Engineer: What surface does this nanobody cover?

Analyst: A hydrophobic patch of strands, with neighboring loops and a short helix, on the DUF1579 domain-containing protein from Ktedonosporobacter rubrisoli. All structures and outcomes here are computed predictions about the interface, not measurements.

Engineer: The target is: MEKSENKFKRRKIVMALKGSWRNQYGSQLEITDESNGRIAGWFRSKVDGRIKGHEIAIVGVHQENLISFVLNGSPYTKFVVSWTGMLREGRIETLFTLVASERLTAEAEGAPARNQQLGPWEATTVGADVFERIS

The starting nanobody, numbered sequentially rather than by an antibody scheme, is: QVQLQESGGGLVQPGGSLRLSCAASGSLSRINKVGWYRQPPGKQREWVATIFQNGATHYADSVKGRFAISRDNAKNTVYLQMNDLKPEDTAVYYCNAMLSLSESWGQGTQVTVSS

The two are predicted to dock like this:
């Protein structure tokens, strides 16, 4: 009875999205709530200058192992980022889209003025992020 | 931060060609987007071309059909082939890259199109 129940419970284990994750760039994702099909937590970039080191709130949704969440760069920078993907074999494999309304770095010389509008292929970045659990 | 180094600039006559290179530190395959920009004398820096990690390319109207952006992940280098060069193409050319959510710039290479 107990062995059968344990095997049955393992088959019914819902995806464990809560916890700490790190992507291939070293940035950290913390999922603090996954209840009721929702995602809440924070993201800390290892590599992005203006948000580097700051915990930025993320919110989103999930359906079992499918996940989508977003980040608002305010007040540090004028971008938004979305991730969409799935938990598979212990990794959250995502595609992300970043859209910025201003240049992300303020190079001292030659950089465009911050108040200039970015064209669509300047404003948008797409990429893949793979998050591995660290706790 | 990815380090970027442009090369291949120089003096060329109108109608000529140049190939610019943008060498990236680390693996280019990790870089999500690379763009070429140029700054003509006395003007603001302007976008020229973009190549995404999946190989998709986009061009400013002023260079479409004359310039081609490409990437070689094995050499960690992005190229800008510039054909049918005009005096208006005279500028310092910069490469720019997005690694994750981070933007980096190269230091630039001078292109001069003159008789």
């Amino acid at each position: 009875m107990e062995k059968s129940e344990n095997k049955f419970k393992r088959r019914k284990i819902v995806m464990a999205l809560k916890g700490s994750w790190r992507n291939q760039y070293g940035s950290q994702l913390e999922i603090t709530d996954e209840s009721n099909g929702r995602i809440a937590g924070w993201f800390r970039s290892k590599v992005d200058g203006r948000i580097k080191g700051h915990e930025i709130a993320i919110v989103g949704v999930h359906q079992e192992n499918l996940i989508s969440f977003v980040l608002n760069g305010s007040p540090y920078t004028k971008f938004v980022v979305s991730w969409t993907g799935m938990l598979r074999e212990g990794r959250i494999e995502t595609l992300f889209t970043l859209v910025a309304s201003e240049r992300l770095t303020a190079e001292a010389e030659g950089a465009p003025a911050r108040n200039q509008q970015l064209g669509p292929w300047e404003a948008t970045t797409v990429g893949a992020d793979v998050f591995e659990r660290i706790s | 931060q990815v380090q970027l180094q442009e090369s291949g600039g120089g003096l060329v006559q109108p109608g000529g060609s140049l190939r610019l290179s943008c060498a990236a530190s680390g693996s280019l395959s990790r870089i999500n987007k690379v763009g070429w920009y140029r700054q003509p004398p006395g003007k603001q820096r302007e976008w020229v071309a973009t190549i995404f990690q999946n190989g998709a390319t986009h061009y400013a109207d002023s260079v479409k059909g004359r310039f081609a952006i490409s990437r070689d992940n094995a050499k960690n280098t992005v190229y800008l082939q510039m054909n049918d060069l005009k005096p208006e193409d005279t500028a310092v050319y910069y490469c720019n890259a997005m690694l994750s959510l981070s933007e980096s710039w190269g230091q630039g290479t001078q292109v001069t199109v003159s008789s």

What does M98L+S100V do?

Analyst: In CDR3, M98 rests on target L104 and T125, and S100 on target Y25. The model makes binding far less likely and finds no reliable pose. Branched side chains may fit poorly, though neither swap is isolated.

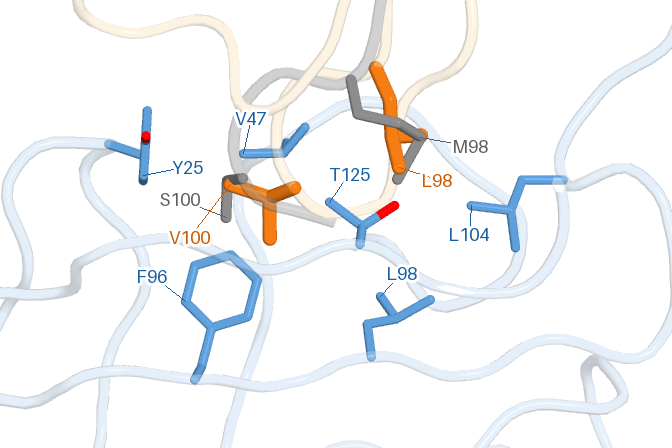
M98L+S100V near target Y25, L104 and T125, with old side chains gray, new ones orange and target residues blue. These views use one predicted model apiece and draw its polar contacts as dashes; only those that persist from model to model count as bonds in the text.

Engineer: And R30D+F52Q?

Analyst: R30 in CDR1 hydrogen-bonds to target Q24 and Y25, while F52 in CDR2 covers target W121 and V126. Predicted binding becomes much less likely, with no dependable placement. Losing the ring against the tryptophan may contribute.

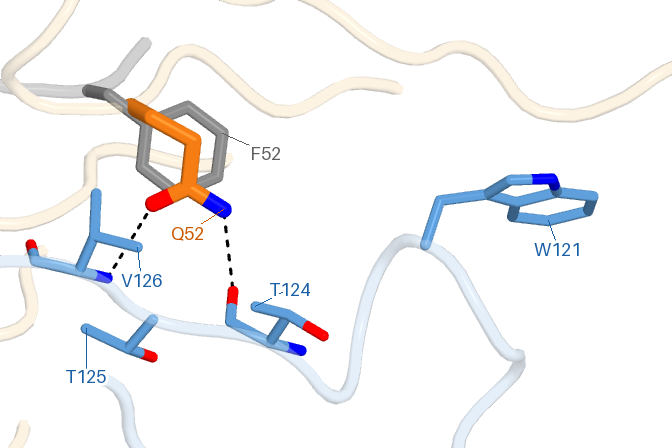
F52Q beside target W121 and V126.

Engineer: What about L99R+E103D, in CDR3?

Analyst: L99 touches target Y25. E103 forms a salt bridge with target R103 and hydrogen bonds with target L104 and T105. The modelled chance of binding is about the same, so neither swap stays. R99 still touches Y25, but the shorter D103 only contacts L104. New contacts elsewhere may compensate.

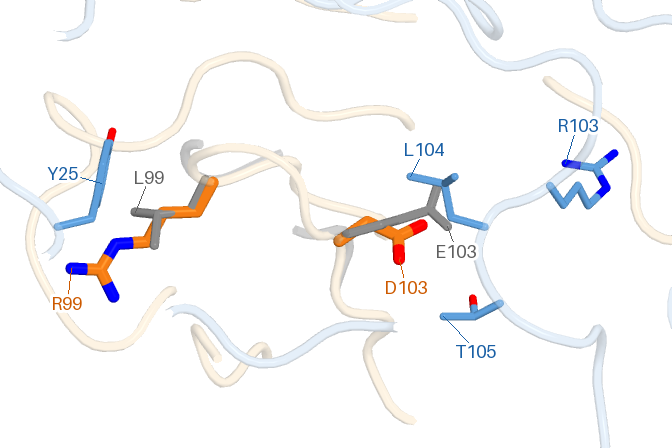
L99R+E103D with target Y25, R103, L104 and T105.

Engineer: How does S102R+E103R fare?

Analyst: S102 lies against target V47 and D48, and E103 holds the target's R103 loop. This variant is far less likely to bind, by the model, and lacks a convincing pose. Placing arginine opposite arginine plausibly causes repulsion.

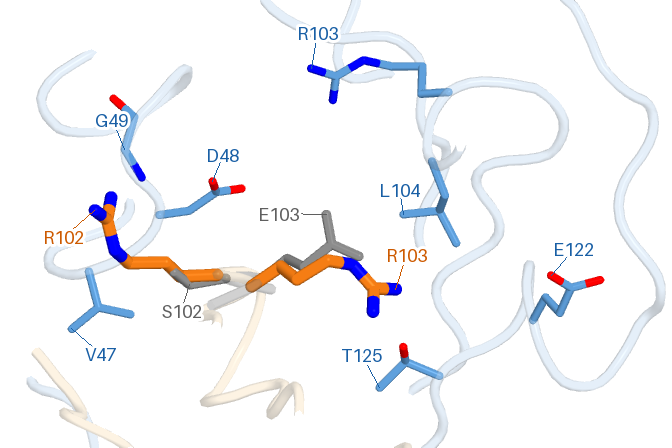
S102R+E103R near target V47, D48 and R103.

Engineer: And N96D+S102Q?

Analyst: N96 in CDR3 has no consistent partner, while S102 hydrogen-bonds to the target's V47 backbone. The prediction hardly moves, and the start remains the working design. D96 gains a salt bridge to target R103, and Q102's backbone bonds to target D48. The cost of burying polar groups may cancel the gain.

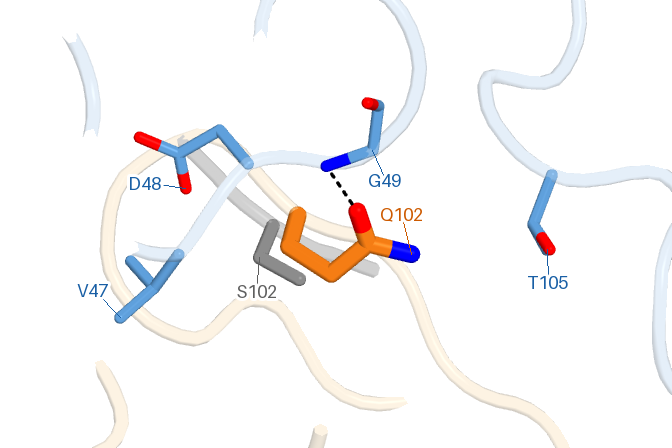
S102Q beside target V47 and D48.

Engineer: What happens with T50V+H58Y, in CDR2?

Analyst: T50 grazes target W121, and H58 leans on it. The model rates this more likely to bind, so it becomes the working design. Both positions keep similar contacts, while binder W105 gains packing against target T105 and P112. A less polar setting for W121 might help, but the credit is unresolved.

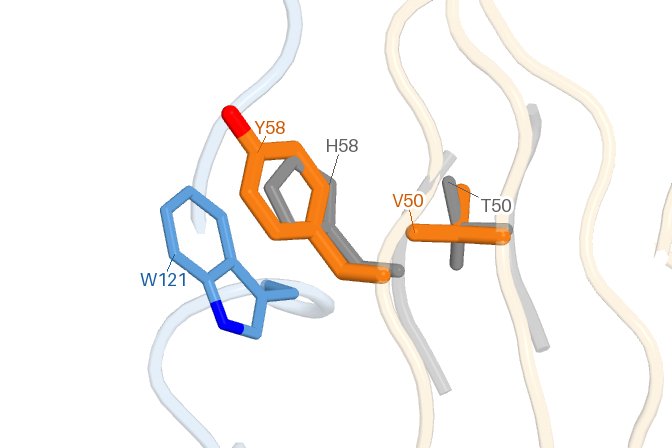
T50V+H58Y around target W121.

Engineer: From there, L99W+L101D?

Analyst: L99 meets target Y25, and L101 nestles among target F43, F79, V81 and L98. Binding is predicted to be far less likely, and no trustworthy pose emerges. Pushing a charge into that hydrophobic pocket is the likeliest cause.

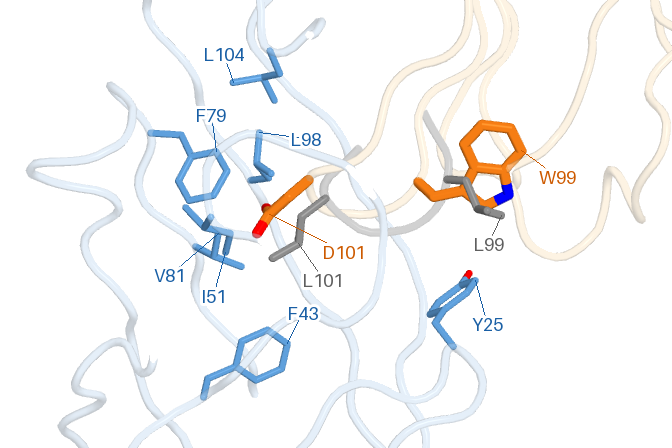
L99W+L101D laid onto the earlier design's pose, near target Y25, F43, F79 and V81.

Engineer: What of Y58V+L99F?

Analyst: Y58 sits against target W121, and L99 against target Y25. The result is less likely to bind, by the model. V58 retains its partner and F99 adds target V47, so the contacts offer little explanation. Valine may cover the tryptophan less well than a ring.

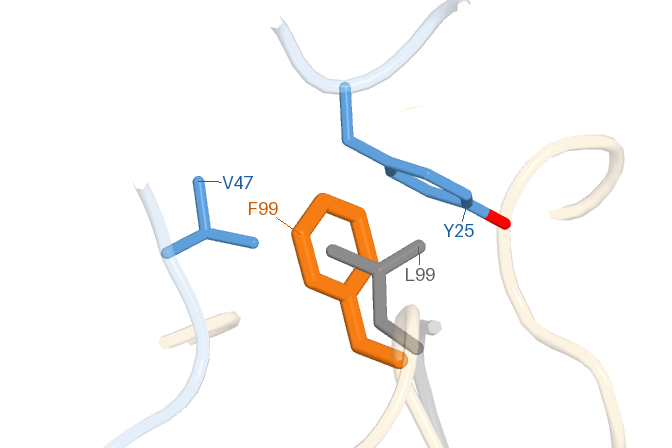
L99F beside target Y25 and V47.

Engineer: And V50I+E103D?

Analyst: V50 brushes target W121, while E103 grips target R103, L104 and T105. The computed likelihood of binding falls sharply. I50 presses on target W121 and E122, and D103 bonds to T105 but loses the salt bridge. Since E103D is tolerated alongside L99R, either isoleucine crowds the helix or that earlier pairing may mask a cost.

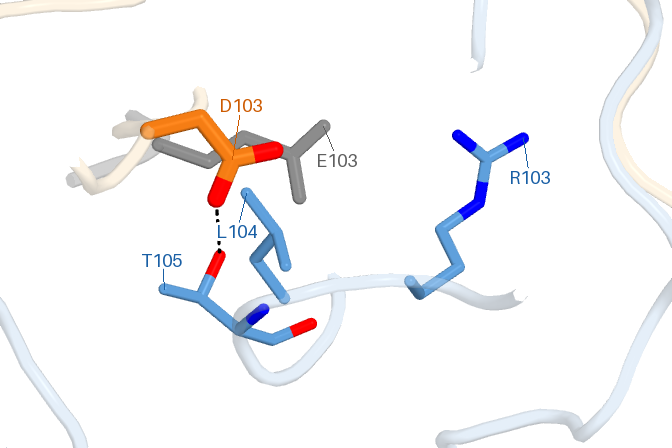
E103D against target R103, L104 and T105.

Engineer: How about R30M+F52Y?

Analyst: R30 bonds to target Q24 and Y25, and F52 rests on target W121. This pair is more likely to bind, by the model, and is carried forward. M30 trades its Q24 bond for packing and keeps its backbone bond to Y25. Y52 covers target W121 and V126 and hydrogen-bonds to the target's T124 backbone. Adding a hydroxyl while keeping the ring plausibly helps, though M30 may too.

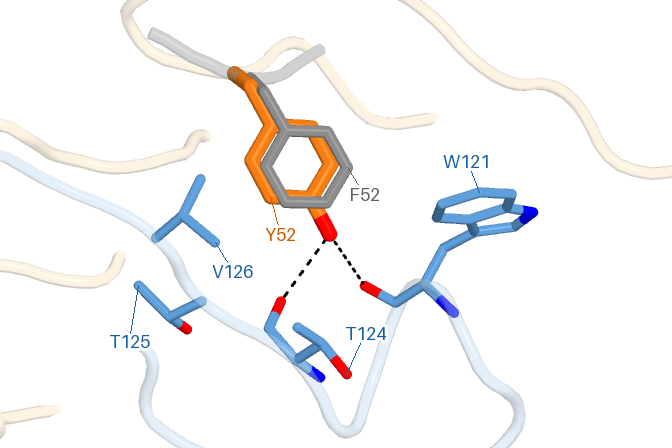
F52Y with target W121, T124 and V126.

Engineer: What does Y58T+S100M give?

Analyst: Y58 contacts target W121, and S100 tucks against target Y25 and V47. The model finds binding much less likely and cannot place the binder reliably. Methionine may be too large there, and position 58 also loses its ring.

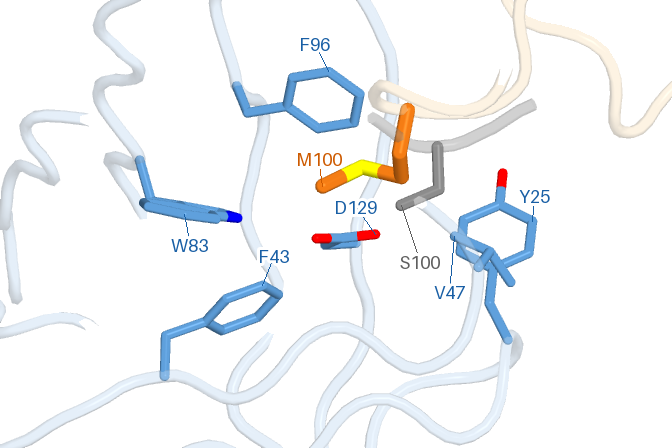
S100M near target Y25, F43 and V47.

Engineer: And Y52P+N96G?

Analyst: Y52 engages target W121, T124 and V126, while N96 just reaches target R103. Predicted chances of binding drop steeply. The pose shifts, P52 has no stable contact, and G96 merely skims W121. Proline removes the ring and hydroxyl and may distort CDR2.

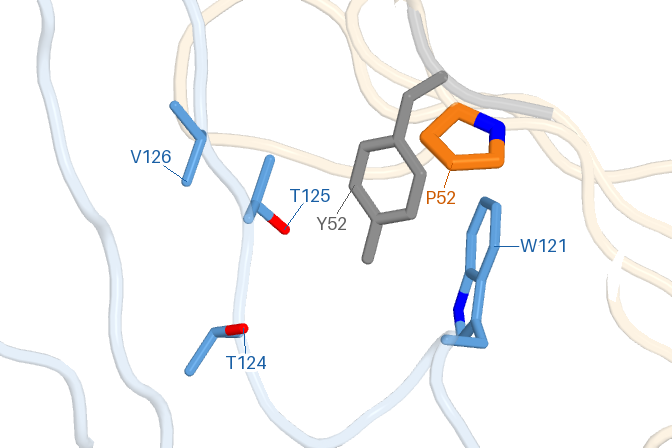
Y52P near target W121, T124 and V126.

Engineer: What about the trial with N32K+Y58L?

Analyst: N32 in CDR1 bonds to target Y25 and touches target F96 and T125; Y58 meets target W121. The variant is far less likely to bind, by the model. K32 adds contacts, including a salt bridge to target D129, and L58 still reaches W121, but binder K33 and Y52 lose contacts with that tryptophan. Those losses may outweigh the gains.

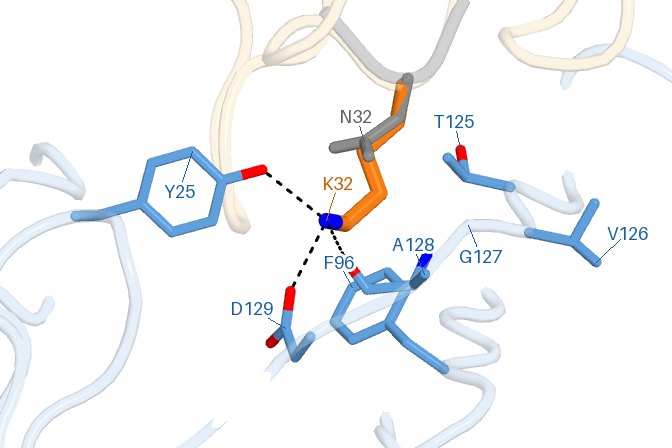
N32K among target Y25, F96, A128 and D129.

Engineer: And Y58H+L99R?

Analyst: Y58 lies on target W121, and L99 on target Y25. Binding comes out more likely in the model, and both swaps enter the working design. The partners are unchanged, so the contacts don't explain it. Arginine may suit the tyrosine ring through a cation–pi interaction, but its effect is not isolated.

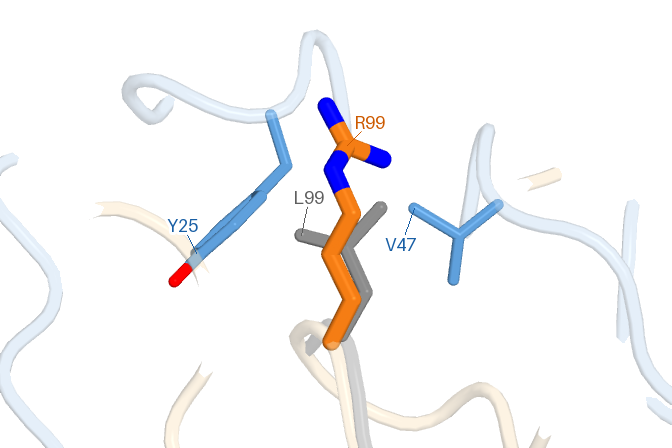
L99R beside target Y25 and V47.

Engineer: How does M98R+R99K do?

Analyst: M98 contacts target L104 and T125, and R99 contacts target Y25. The model judges binding far less likely. K99 stays on Y25, but R98 exchanges L104 for target L98, and binder E103 loses hydrogen bonds to target T105. A charge among those leucines probably unsettles the neighboring contacts.

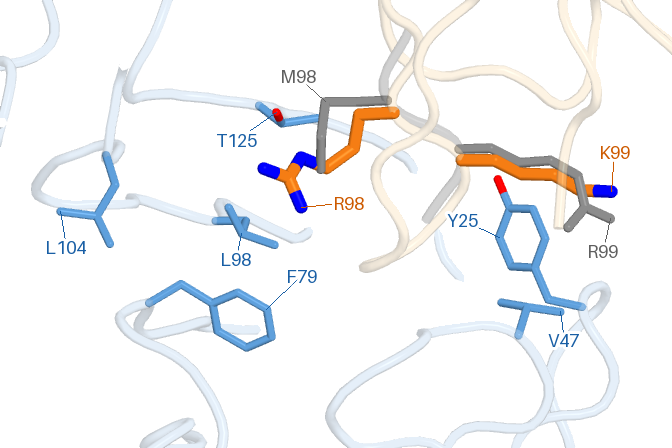
M98R+R99K near target Y25, L98, L104 and T125.

Engineer: And H58G+N96G?

Analyst: H58 rests against target W121, and N96 lightly touches target R103. This is much less likely to bind, by the model. G58 scarcely reaches W121, G96 has no lasting partner, and binder Y37 loses its bonds to target R103 and E122. The glycines probably remove support and add flexibility.

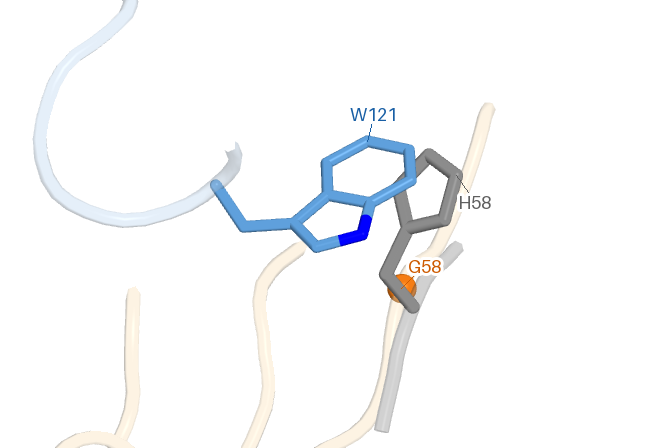
H58G beside target W121.

Engineer: Which design comes out best?

Analyst: The one carrying R30M+T50V+F52Y+L99R, with position 58 back at histidine. By the model, it is far more likely to bind than the start, and its interface is confidently predicted. Its sequence is: QVQLQESGGGLVQPGGSLRLSCAASGSLSMINKVGWYRQPPGKQREWVAVIYQNGATHYADSVKGRFAISRDNAKNTVYLQMNDLKPEDTAVYYCNAMRSLSESWGQGTQVTVSS

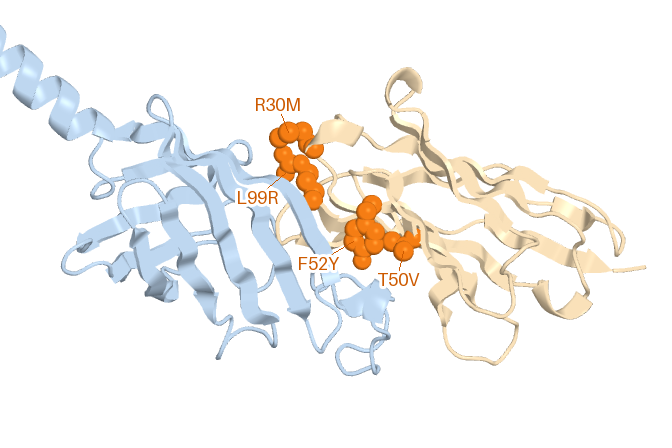
The final complex, with the target pale blue, the binder pale orange and side chains differing from the start as orange spheres.

Engineer: So what does this target want from a binder?

Analyst: The swaps come in pairs, so individual preferences are inferences. In CDR3, the predictions favor hydrophobic L101 in the pocket around target F43 and F79, methionine at 98, and a small serine at 100. Glutamate at 103 reaches target R103 where aspartate does not.

Around target W121, they favor binder rings: framework W47, tyrosine at 52, and histidine or tyrosine at 58, with valine nearby at 50. Binder M30, N32 and R99 surround target Y25, while binder K33, Y37 and W105, never varied, supply hydrogen bonds.

They disfavor charge at binder positions 98 and 101, arginine at 103, bulk at 100, and ring loss at 52 or 58. An extra salt bridge does not guarantee a better prediction.